# Side-chain replacements in a minibinder against a DUF1540 protein

The starting design was a 77-residue minibinder directed at a DUF1540 domain-containing protein from Negativicutes, of which the sequence below may represent one domain. All structures and binding outcomes here came from computation, and none was measured.

Target sequence: MDKIRCDVVSCAHNKDRACYANCVDIVGSSARDAQATNCGSFLNKAHYSQLTDNTLSSGSCDCLQCAVETCKYHDNHLCALGSIQVSGGAVDYYTYTQCSSFVCQD

Starting binder sequence: SNYDRIVTLKLGKHTAILAKEGEALLLIIYDEKGKILFNRLFEEIEYITEKQINNILSHLSEKERKEVIKVVKELKQ

Here is the predicted structure of the unmutated complex.
């Protein structure tokens, strides 16, 4: 199972609903809900179509960092979950992406 | 697109794109064949430190890292 599942099909790193970036960073350090979290590794493939990623490398991305200190699963800039879902669909800007696995602490 | 300013730097074999998006900064590094080596979004350009840049770009030379830092400072203005 991919560590980072993703439906953001407009992202340059997305292949078959998984992420192939070298590392993913989730941002939104003060988020109170999933919508306020964002994928900081989002890259609009329509704007950067001449660039390629690590697609067809040794596998999907297994490097996940997280700045969302308000998340129940946040631990020292890492995520305690074995797998997360990044959501947003065919969006054109990172603010429309989110970590759907977010659960607000407290 | 919400890009305000975009700067492209040639860093030896690599190229960096730094794009300001409102308060945010997008950093992309790619090689001479156009392969993305990494990209990272910083939510607030004002809080980017030289230490962060040096850590993130540790595989680049000191001269190359200084060029990136200079552009980040210019984009804060």
């Amino acid at each position: 199972m991919d560590k980072i599942r993703c439906d953001v099909v407009s992202c340059a790193h997305n292949k078959d609903r998984a992420c192939y970036a070298n590392c993913v960073d989730i941002v939104g350090s003060s988020a109170r809900d999933a919508q306020a979290t964002n994928c900081g590794s989002f890259l609009n493939k329509a704007h950067y179509s001449q660039l390629t990623d690590n697609t067809l490398s040794s596998g999907s991305c297994d490097c996940l960092q997280c700045a969302v200190e308000t998340c129940k699963y946040h631990d020292n800039h890492l995520c305690a979950l074995g797998s997360i879902q990044v959501s947003g669909g065919a969006v054109d800007y990172y603010t429309y992406t989110q970590c759907s696995s977010f659960v607000c602490q407290d | 697109s919400n890009y305000d300013r975009i700067v492209t730097l040639k860093l030896g074999k690599h190229t960096a794109i730094l794009a300001k998006e409102g308060e945010a900064l997008l950093l992309i590094i790619y090689d001479e064949k156009g392969k993305i080596l990494f990209n990272r979004l910083f939510e607030e350009i004002e809080y980017i430190t030289e230490k962060q840049i040096n850590n993130i770009l540790s595989h680049l030379s000191e001269k190359e890292r200084k060029e990136v830092i200079k552009v980040v400072k210019e984009l804060k203005q």

The binder presented its β-strands to a target surface made mostly of loops. On strand 4, Asn39 hydrogen-bonded to target His13 and the Ser41 backbone, Arg40 formed a salt bridge with target Asp25, and Leu41 made a backbone hydrogen bond with target Gly40. Binder Ile17, Leu26 and Ile28 gathered around target Tyr48, while binder Asn2 and Glu21 lay against target Tyr93.

Each trial altered the best design so far, called the reference, and was compared with it. Replacements always refer to binder positions.

## Trial 1: N39E

Predicted affinity fell steeply with N39E. Binder Asn39, on strand 4, had hydrogen-bonded to target His13 and the Ser41 backbone and rested on Leu43. The variant could not be placed with confidence, so its contacts were unknown. An amide both donates and accepts hydrogen bonds, whereas the longer, charged glutamate side chain only accepts them, which may have suited this site poorly.

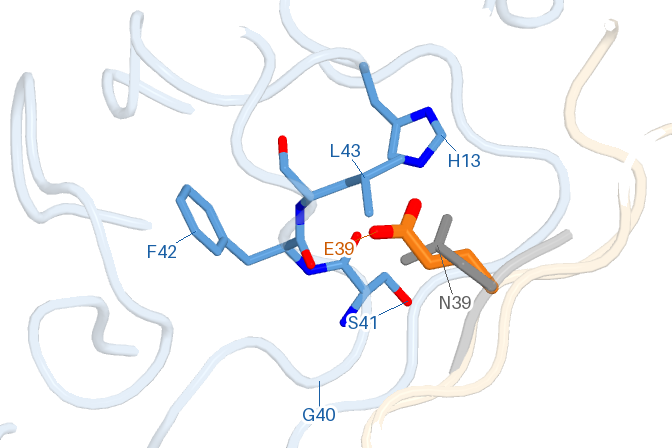
N39E laid onto the earlier pose near target His13, Ser41 and Leu43, with the old side chain gray, the new one orange and target residues blue. These views use one predicted model apiece and draw its polar contacts as dashes; the discussion ignores those that don't recur across predictions.

## Trial 2: E43M

The E43M variant was inferior by the score. In the loop after strand 4, binder Glu43 had leaned on target Val27 and hydrogen-bonded to the Gly28 backbone. Again no reliable pose emerged. Methionine kept a long, flexible chain but lacked the carboxylate, suggesting that the polar tip mattered.

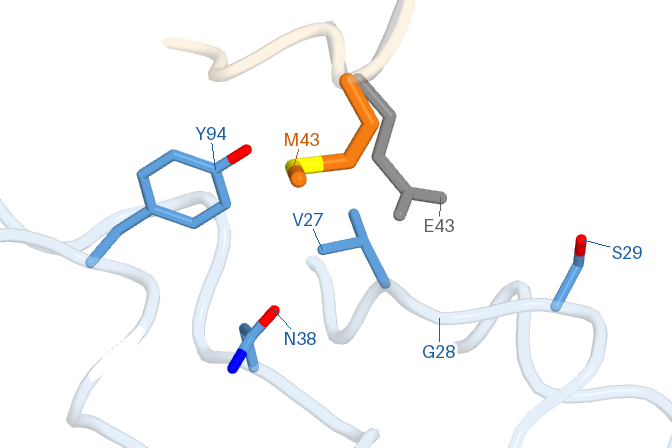
E43M laid onto the earlier pose, beside target Val27, Gly28 and Tyr94.

## Trial 3: L41V

With L41V, predicted affinity rose, and the variant became the reference. Like the leucine before it, binder Val41 touched target Gly40 and Tyr94 and made a backbone hydrogen bond with Gly40, so the contacts did not explain the gain. Valine is smaller and branched at the β-carbon, a shape that favors strands, and it may have steadied strand 4 against the target.

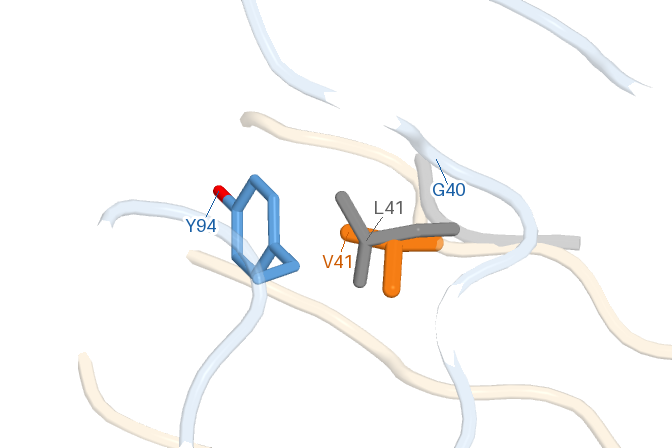
L41V with target Gly40 and Tyr94.

## Trial 4: E21A/E23K

Together, E21A/E23K were predicted to destabilize the complex severely. Binder Glu21, on strand 2, had lain against target Tyr93, whereas alanine made no lasting contact. Neither residue at loop position 23 engaged the target consistently. The pose shifted, parting binder Leu26 from target Tyr48 and binder Gly34 from target Thr52. Truncating Glu21 was a plausible cause, but the pair did not separate the two effects.

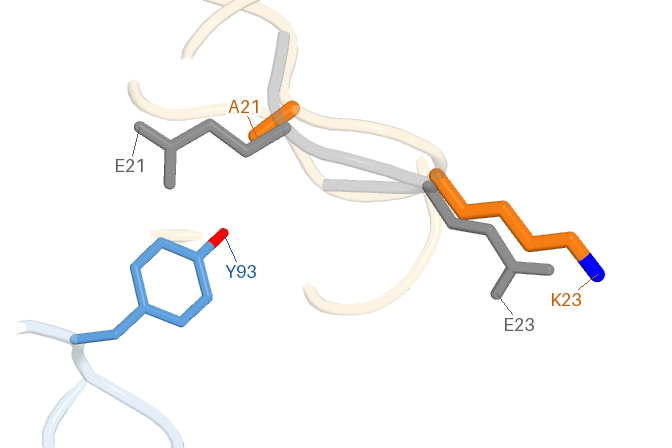
E21A/E23K with target Tyr93.

## Trial 5: L26K

Predicted affinity was higher with L26K, which was carried forward. Binder Leu26, on strand 3, had made nonpolar contacts with target Leu43 and Tyr48. Lysine instead hydrogen-bonded to the backbone of target Gly40 and Phe42. Its long chain ends in an ammonium group well suited to backbone carbonyls, which probably accounted for the gain.

The binder's N-terminus also engaged, with Asn2 meeting target Tyr93 and Tyr3 reaching target His47 and the Asp92 backbone. In exchange, binder Ile28 left target Leu43, and binder Gly34 lost its hydrogen bonds to target Thr52.

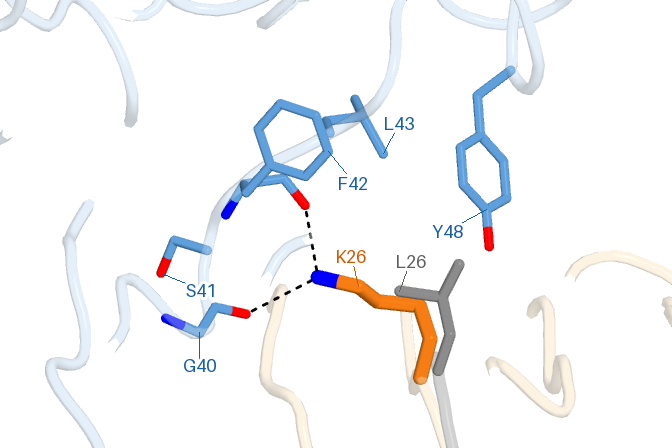
L26K among target Gly40, Phe42, Leu43 and Tyr48.

## Trial 6: E21Y/R40E

E21Y/R40E proved far inferior by the score. In the reference, binder Glu21 hydrogen-bonded to target Tyr48, and binder Arg40 paired with target Asp25. The variant's placement was too uncertain to read. Glutamate at 40 would have faced a like charge, and tyrosine at 21 exchanged a carboxylate for a bulky ring, so either could have been responsible.

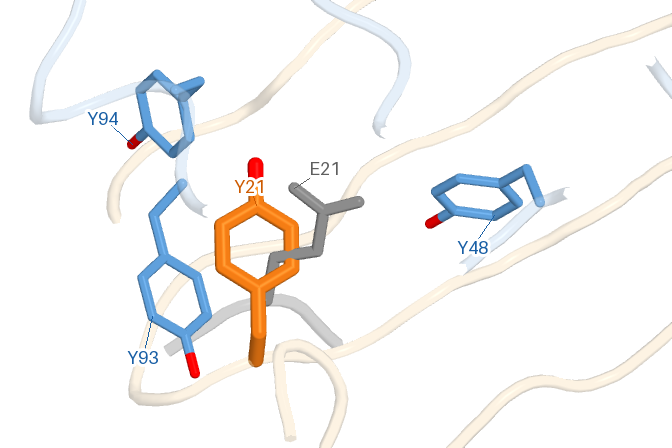
E21Y laid onto the earlier pose, near target Tyr48, Tyr93 and Tyr94.

## Trial 7: E21D

Predicted affinity decreased sharply with E21D. The binder's aspartate hydrogen-bonded to target Tyr93, in place of the glutamate's bond to Tyr48. Binder Tyr3 lost target His47 and Asp92, although binder Ile36 gained contacts with target His13 and Leu43. Since the charge was unchanged and the chain only one methylene shorter, reach appeared to matter at position 21.

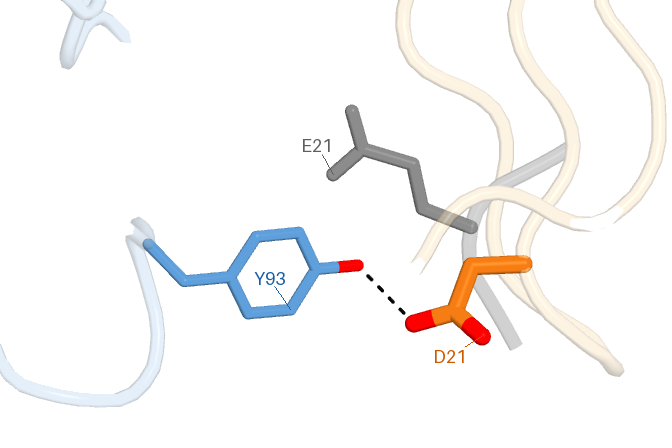
E21D near target Tyr93, with the old binder laid onto the new pose.

## Trial 8: A24M/K26L

The combination A24M/K26L gave a much lower predicted affinity. On strand 3, binder Met24 rested on target Tyr94 as alanine had. Leu26 only grazed target Tyr48 and could not replace the lysine's bonds to the Gly40 and Phe42 backbone. Binder Ile28 and Ile36 picked up target Leu43, but the N-terminus lost contacts with target His47, Asp92 and Tyr93. This largely reversed trial 5, pointing to the lysine's removal, though methionine may have added to the loss.

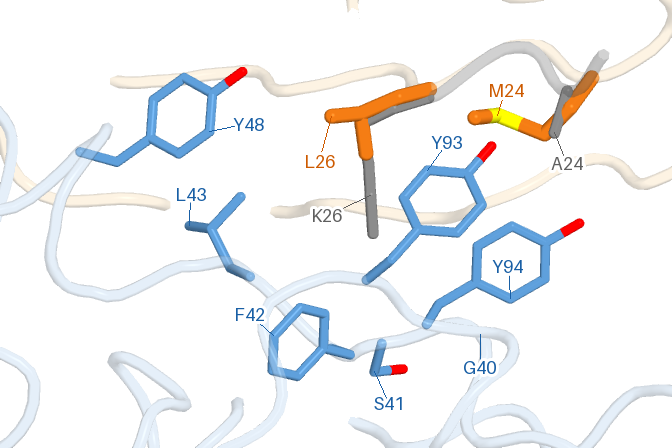
A24M/K26L with target Gly40, Phe42, Tyr48 and Tyr94.

## Trial 9: R40K

R40K was predicted to destabilize the complex considerably. Binder Lys40 kept the salt bridge with target Asp25 but not the arginine's close packing against it. Elsewhere, binder Tyr3 no longer packed against target Asp92, and binder Lys33 lost a backbone hydrogen bond to target Asn54. Positive charge alone seemed insufficient, perhaps because the flat guanidinium of arginine offers a carboxylate more surface and more hydrogen-bond donors.

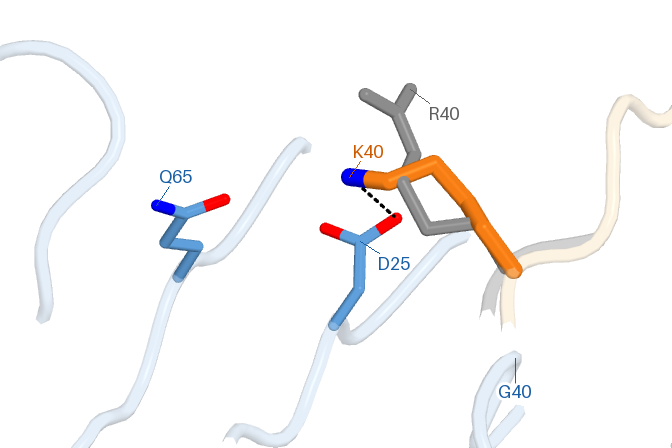
R40K with target Asp25, Gly40 and Gln65.

## Trial 10: N2I/E23K

Predicted affinity increased with N2I/E23K, and both replacements entered the reference. Binder Ile2 lay against target Tyr93, as asparagine had, and binder Lys23 just brushed the same residue, where glutamate had made no regular contact. Binder Tyr3 lost its packing on target Asp92. Isoleucine may have offered the aromatic ring a better nonpolar surface, or the charge reversal may have helped, but the contacts did not settle which.

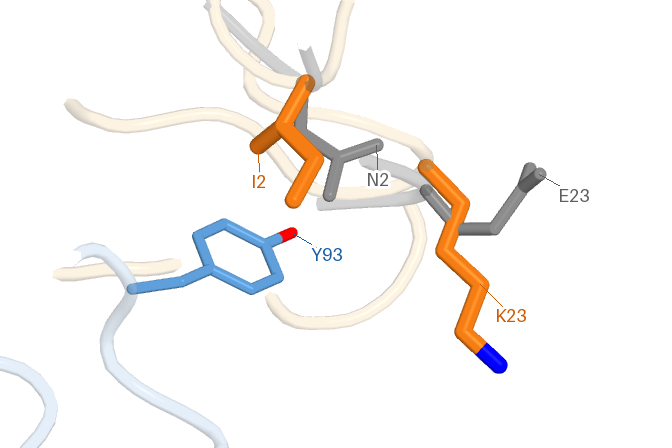
N2I/E23K beside target Tyr93.

## Trial 11: K26F

With K26F, predicted affinity fell a long way. Binder Phe26 settled against target Tyr93 and Tyr94, giving up the lysine's bonds to the Gly40 and Phe42 backbone. The pose moved, and despite new hydrogen bonds to target Tyr93, Asn54 and Leu56, binder Ile2 left target Tyr93 and binder Tyr3 left target Asn44. Both phenylalanine and leucine had now fared worse than lysine, implying that this site favored a donor over nonpolar bulk.

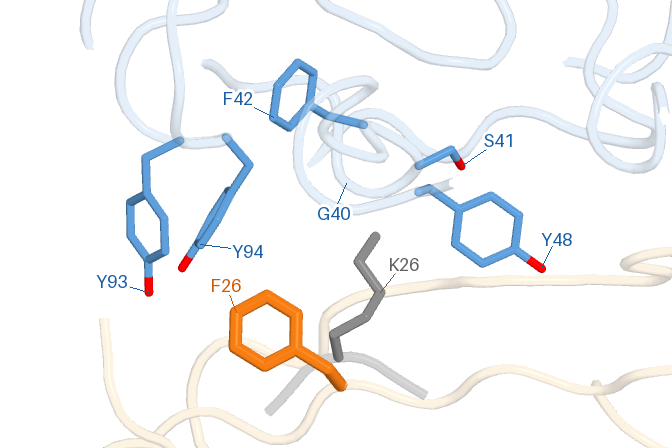
K26F among target Gly40, Phe42, Tyr93 and Tyr94.

## Trial 12: I2K

I2K left predicted affinity about the same, and the reference retained isoleucine. Binder Lys2 still lay on target Tyr93, although binder Glu21 stopped packing there. The methylenes of lysine can cover an aromatic ring while its charge stays in solvent, which may explain why this loop position accepted either residue.

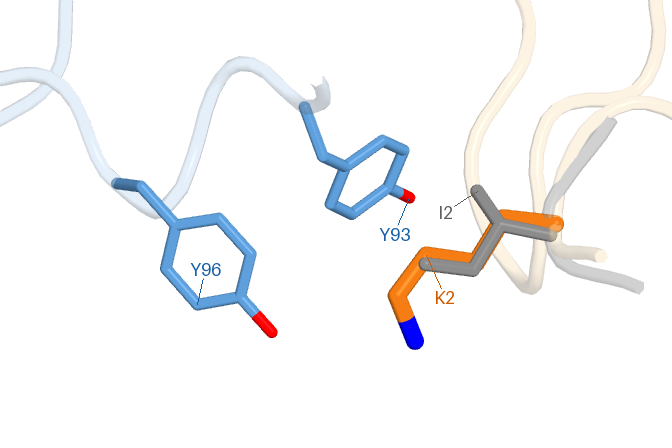
I2K with target Tyr93 and Tyr96.

## Trial 13: K35T/N39H

Predicted affinity was far lower for K35T/N39H. Binder loop position 35 barely reached the target with either residue. Binder His39 touched target Ser41 and Leu43 but lost the asparagine's hydrogen bonds to His13 and Ser41. The neighboring binder Arg40 lost its packing on target Asp25, and binder Val41 its backbone bond with target Gly40. The larger ring probably disturbed strand 4, although a contribution from K35T could not be excluded.

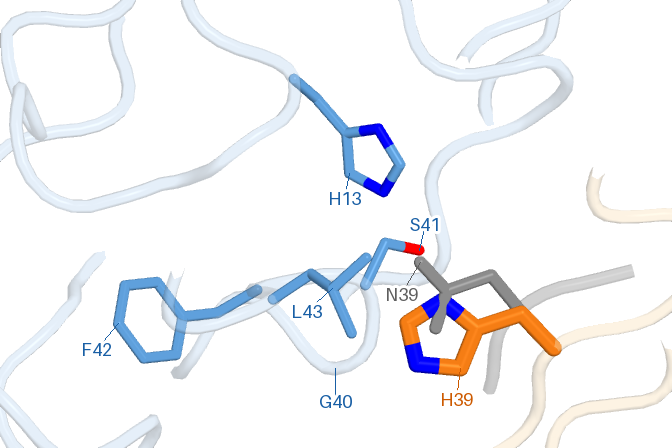
N39H with target His13, Gly40, Ser41 and Leu43.

## Trial 14: Y3V

The Y3V variant was markedly inferior by the score. Binder Tyr3 had packed against target Asn44 and His47 while hydrogen-bonding to Asn44 and the Asp92 backbone, thereby linking two stretches of the target. Valine kept none of these contacts, presumably because it lacked the length, the ring and the hydroxyl.

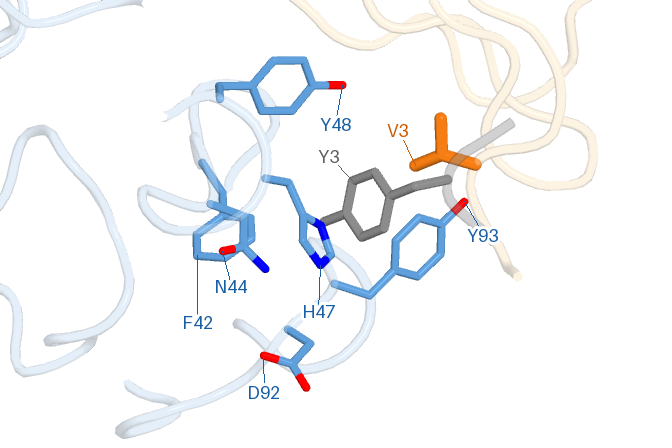
Y3V near target Asn44, His47 and Asp92.

## Trial 15: E43V

Predicted affinity decreased greatly after E43V. Binder Val43 kept the glutamate's contact with target Val27 and added one with Tyr94, while binder Tyr3 lost its packing on target Asn44. These small changes did not explain so large a drop, but extra nonpolar contact had evidently not compensated for removing the glutamate.

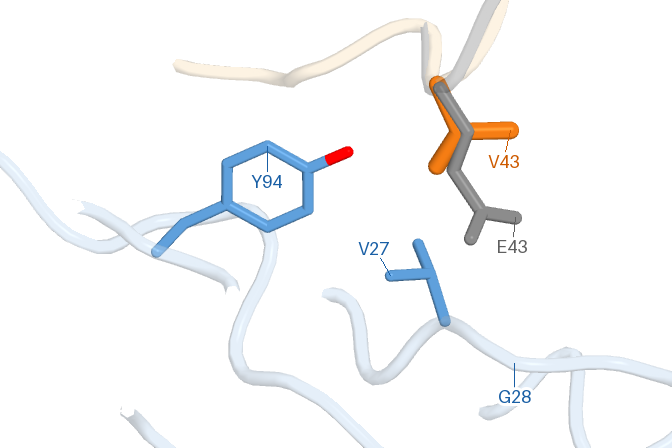
E43V with target Val27, Gly28 and Tyr94.

## Trial 16: E43I

E43I was predicted to destabilize the complex strongly. Binder Ile43 touched target Val27 just as glutamate did, so the contacts offered no explanation. Methionine, valine and isoleucine had all lost ground here. The carboxylate may have helped through solvation, electrostatics or occasional bonding to the target Gly28 backbone, as seen in the starting design.

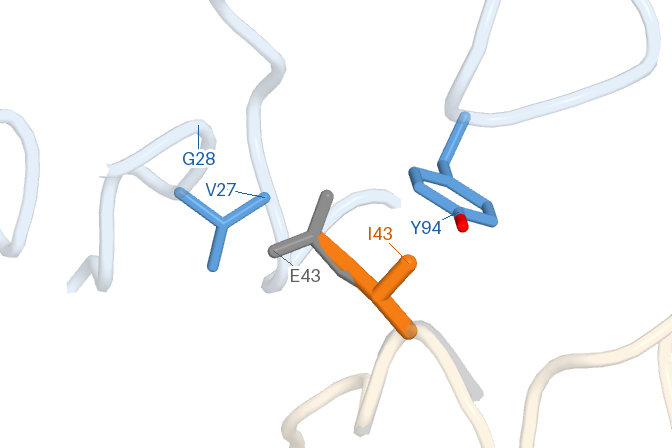
E43I with target Val27, Gly28 and Tyr94.

## Trial 17: Y3L/A24M

For Y3L/A24M, predicted affinity fell substantially. Binder Leu3 merely skimmed target Tyr48, abandoning the tyrosine's contacts with Asn44, His47 and Asp92. Binder Met24, like alanine, touched target Tyr94. The pose shifted, breaking the bond from binder Glu21 to target Tyr48 and a backbone bond from binder Asn39 to target Ser41. Given trial 14, losing the tyrosine could have sufficed, and the effect of A24M remained unresolved.

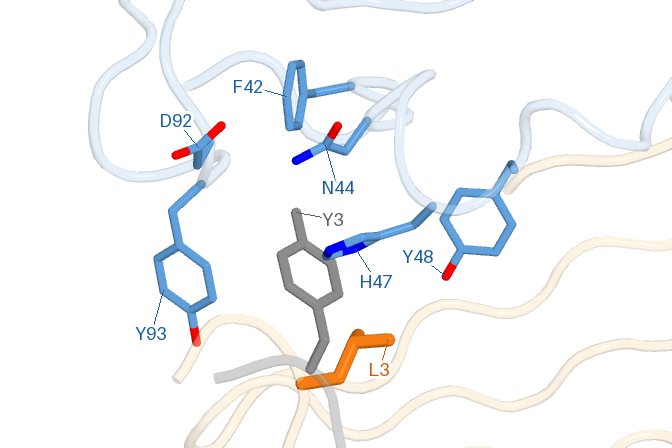
Y3L near target Asn44, His47, Tyr48 and Asp92.

## Trial 18: I2N/V41L

Restoring two starting residues with I2N/V41L gave a lower predicted affinity. Binder Asn2 stayed on target Tyr93. Binder Leu41 still touched target Gly40 and Tyr94 but lacked the Val27 contact and Gly40 backbone bond that valine made in the reference. Binder Tyr3 traded target Asn44 for Tyr93, and binder Asn39 lost a backbone bond to target Ser41. The result agreed with trial 3 in favoring valine, without isolating the effect of position 2.

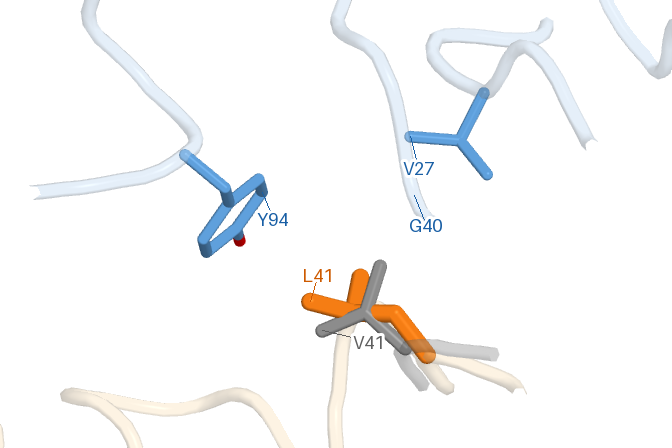
V41L with target Val27, Gly40 and Tyr94.

## Trial 19: V41E

Predicted affinity was much lower with V41E. Binder Val41 had nestled among target Val27, Gly40 and Tyr94, with its backbone bonded to Gly40. Glutamate held no stable contact, and the binder adopted a different pose. Burying a carboxylate in this largely nonpolar spot would probably have been too costly.

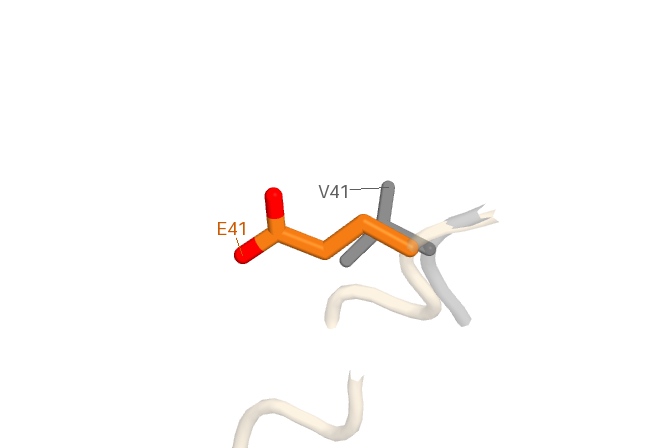
V41E, with the old binder laid onto the new pose and no target residue close enough to be drawn.

## The final design and what the predictions favored

The best design came from trial 10 and carried N2I/E23K/L26K/L41V. It was far superior to the start by the score, and its interface was predicted with confidence.

Final binder sequence: SIYDRIVTLKLGKHTAILAKEGKALKLIIYDEKGKILFNRVFEEIEYITEKQINNILSHLSEKERKEVIKVVKELKQ

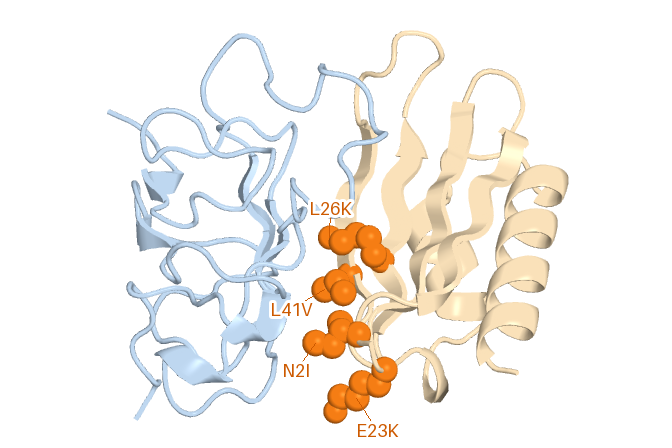
The whole final complex, with the target pale blue, the binder pale orange and the side chains that differ from the start as orange spheres.

On binder strand 4, the predictions favored a small amide at 39 for target His13 and Ser41, arginine at 40 for target Asp25, and a compact, β-branched nonpolar residue at 41 against target Val27, Gly40 and Tyr94. Just beyond the strand, they preferred glutamate at 43.

Elsewhere, they favored lysine at binder position 26 to bond with the target Gly40 and Phe42 backbone, a full-length glutamate at 21 to reach target Tyr48, and tyrosine at 3 to span target Asn44, His47 and Asp92. Binder position 2 accepted isoleucine or lysine against target Tyr93. Binder Ile17, Ala19, Ile28 and Tyr30 covered target Tyr48 and Leu51, but were never varied.

The changes to avoid, by these predictions, were nonpolar residues at binder positions 26 and 43, aliphatic residues at 3, and glutamate at 39 or 41. Even keeping the charge, with aspartate at 21 or lysine at 40, was costly. The modelled interface appeared to want polar groups of the right length and shape, which added nonpolar contact did not replace.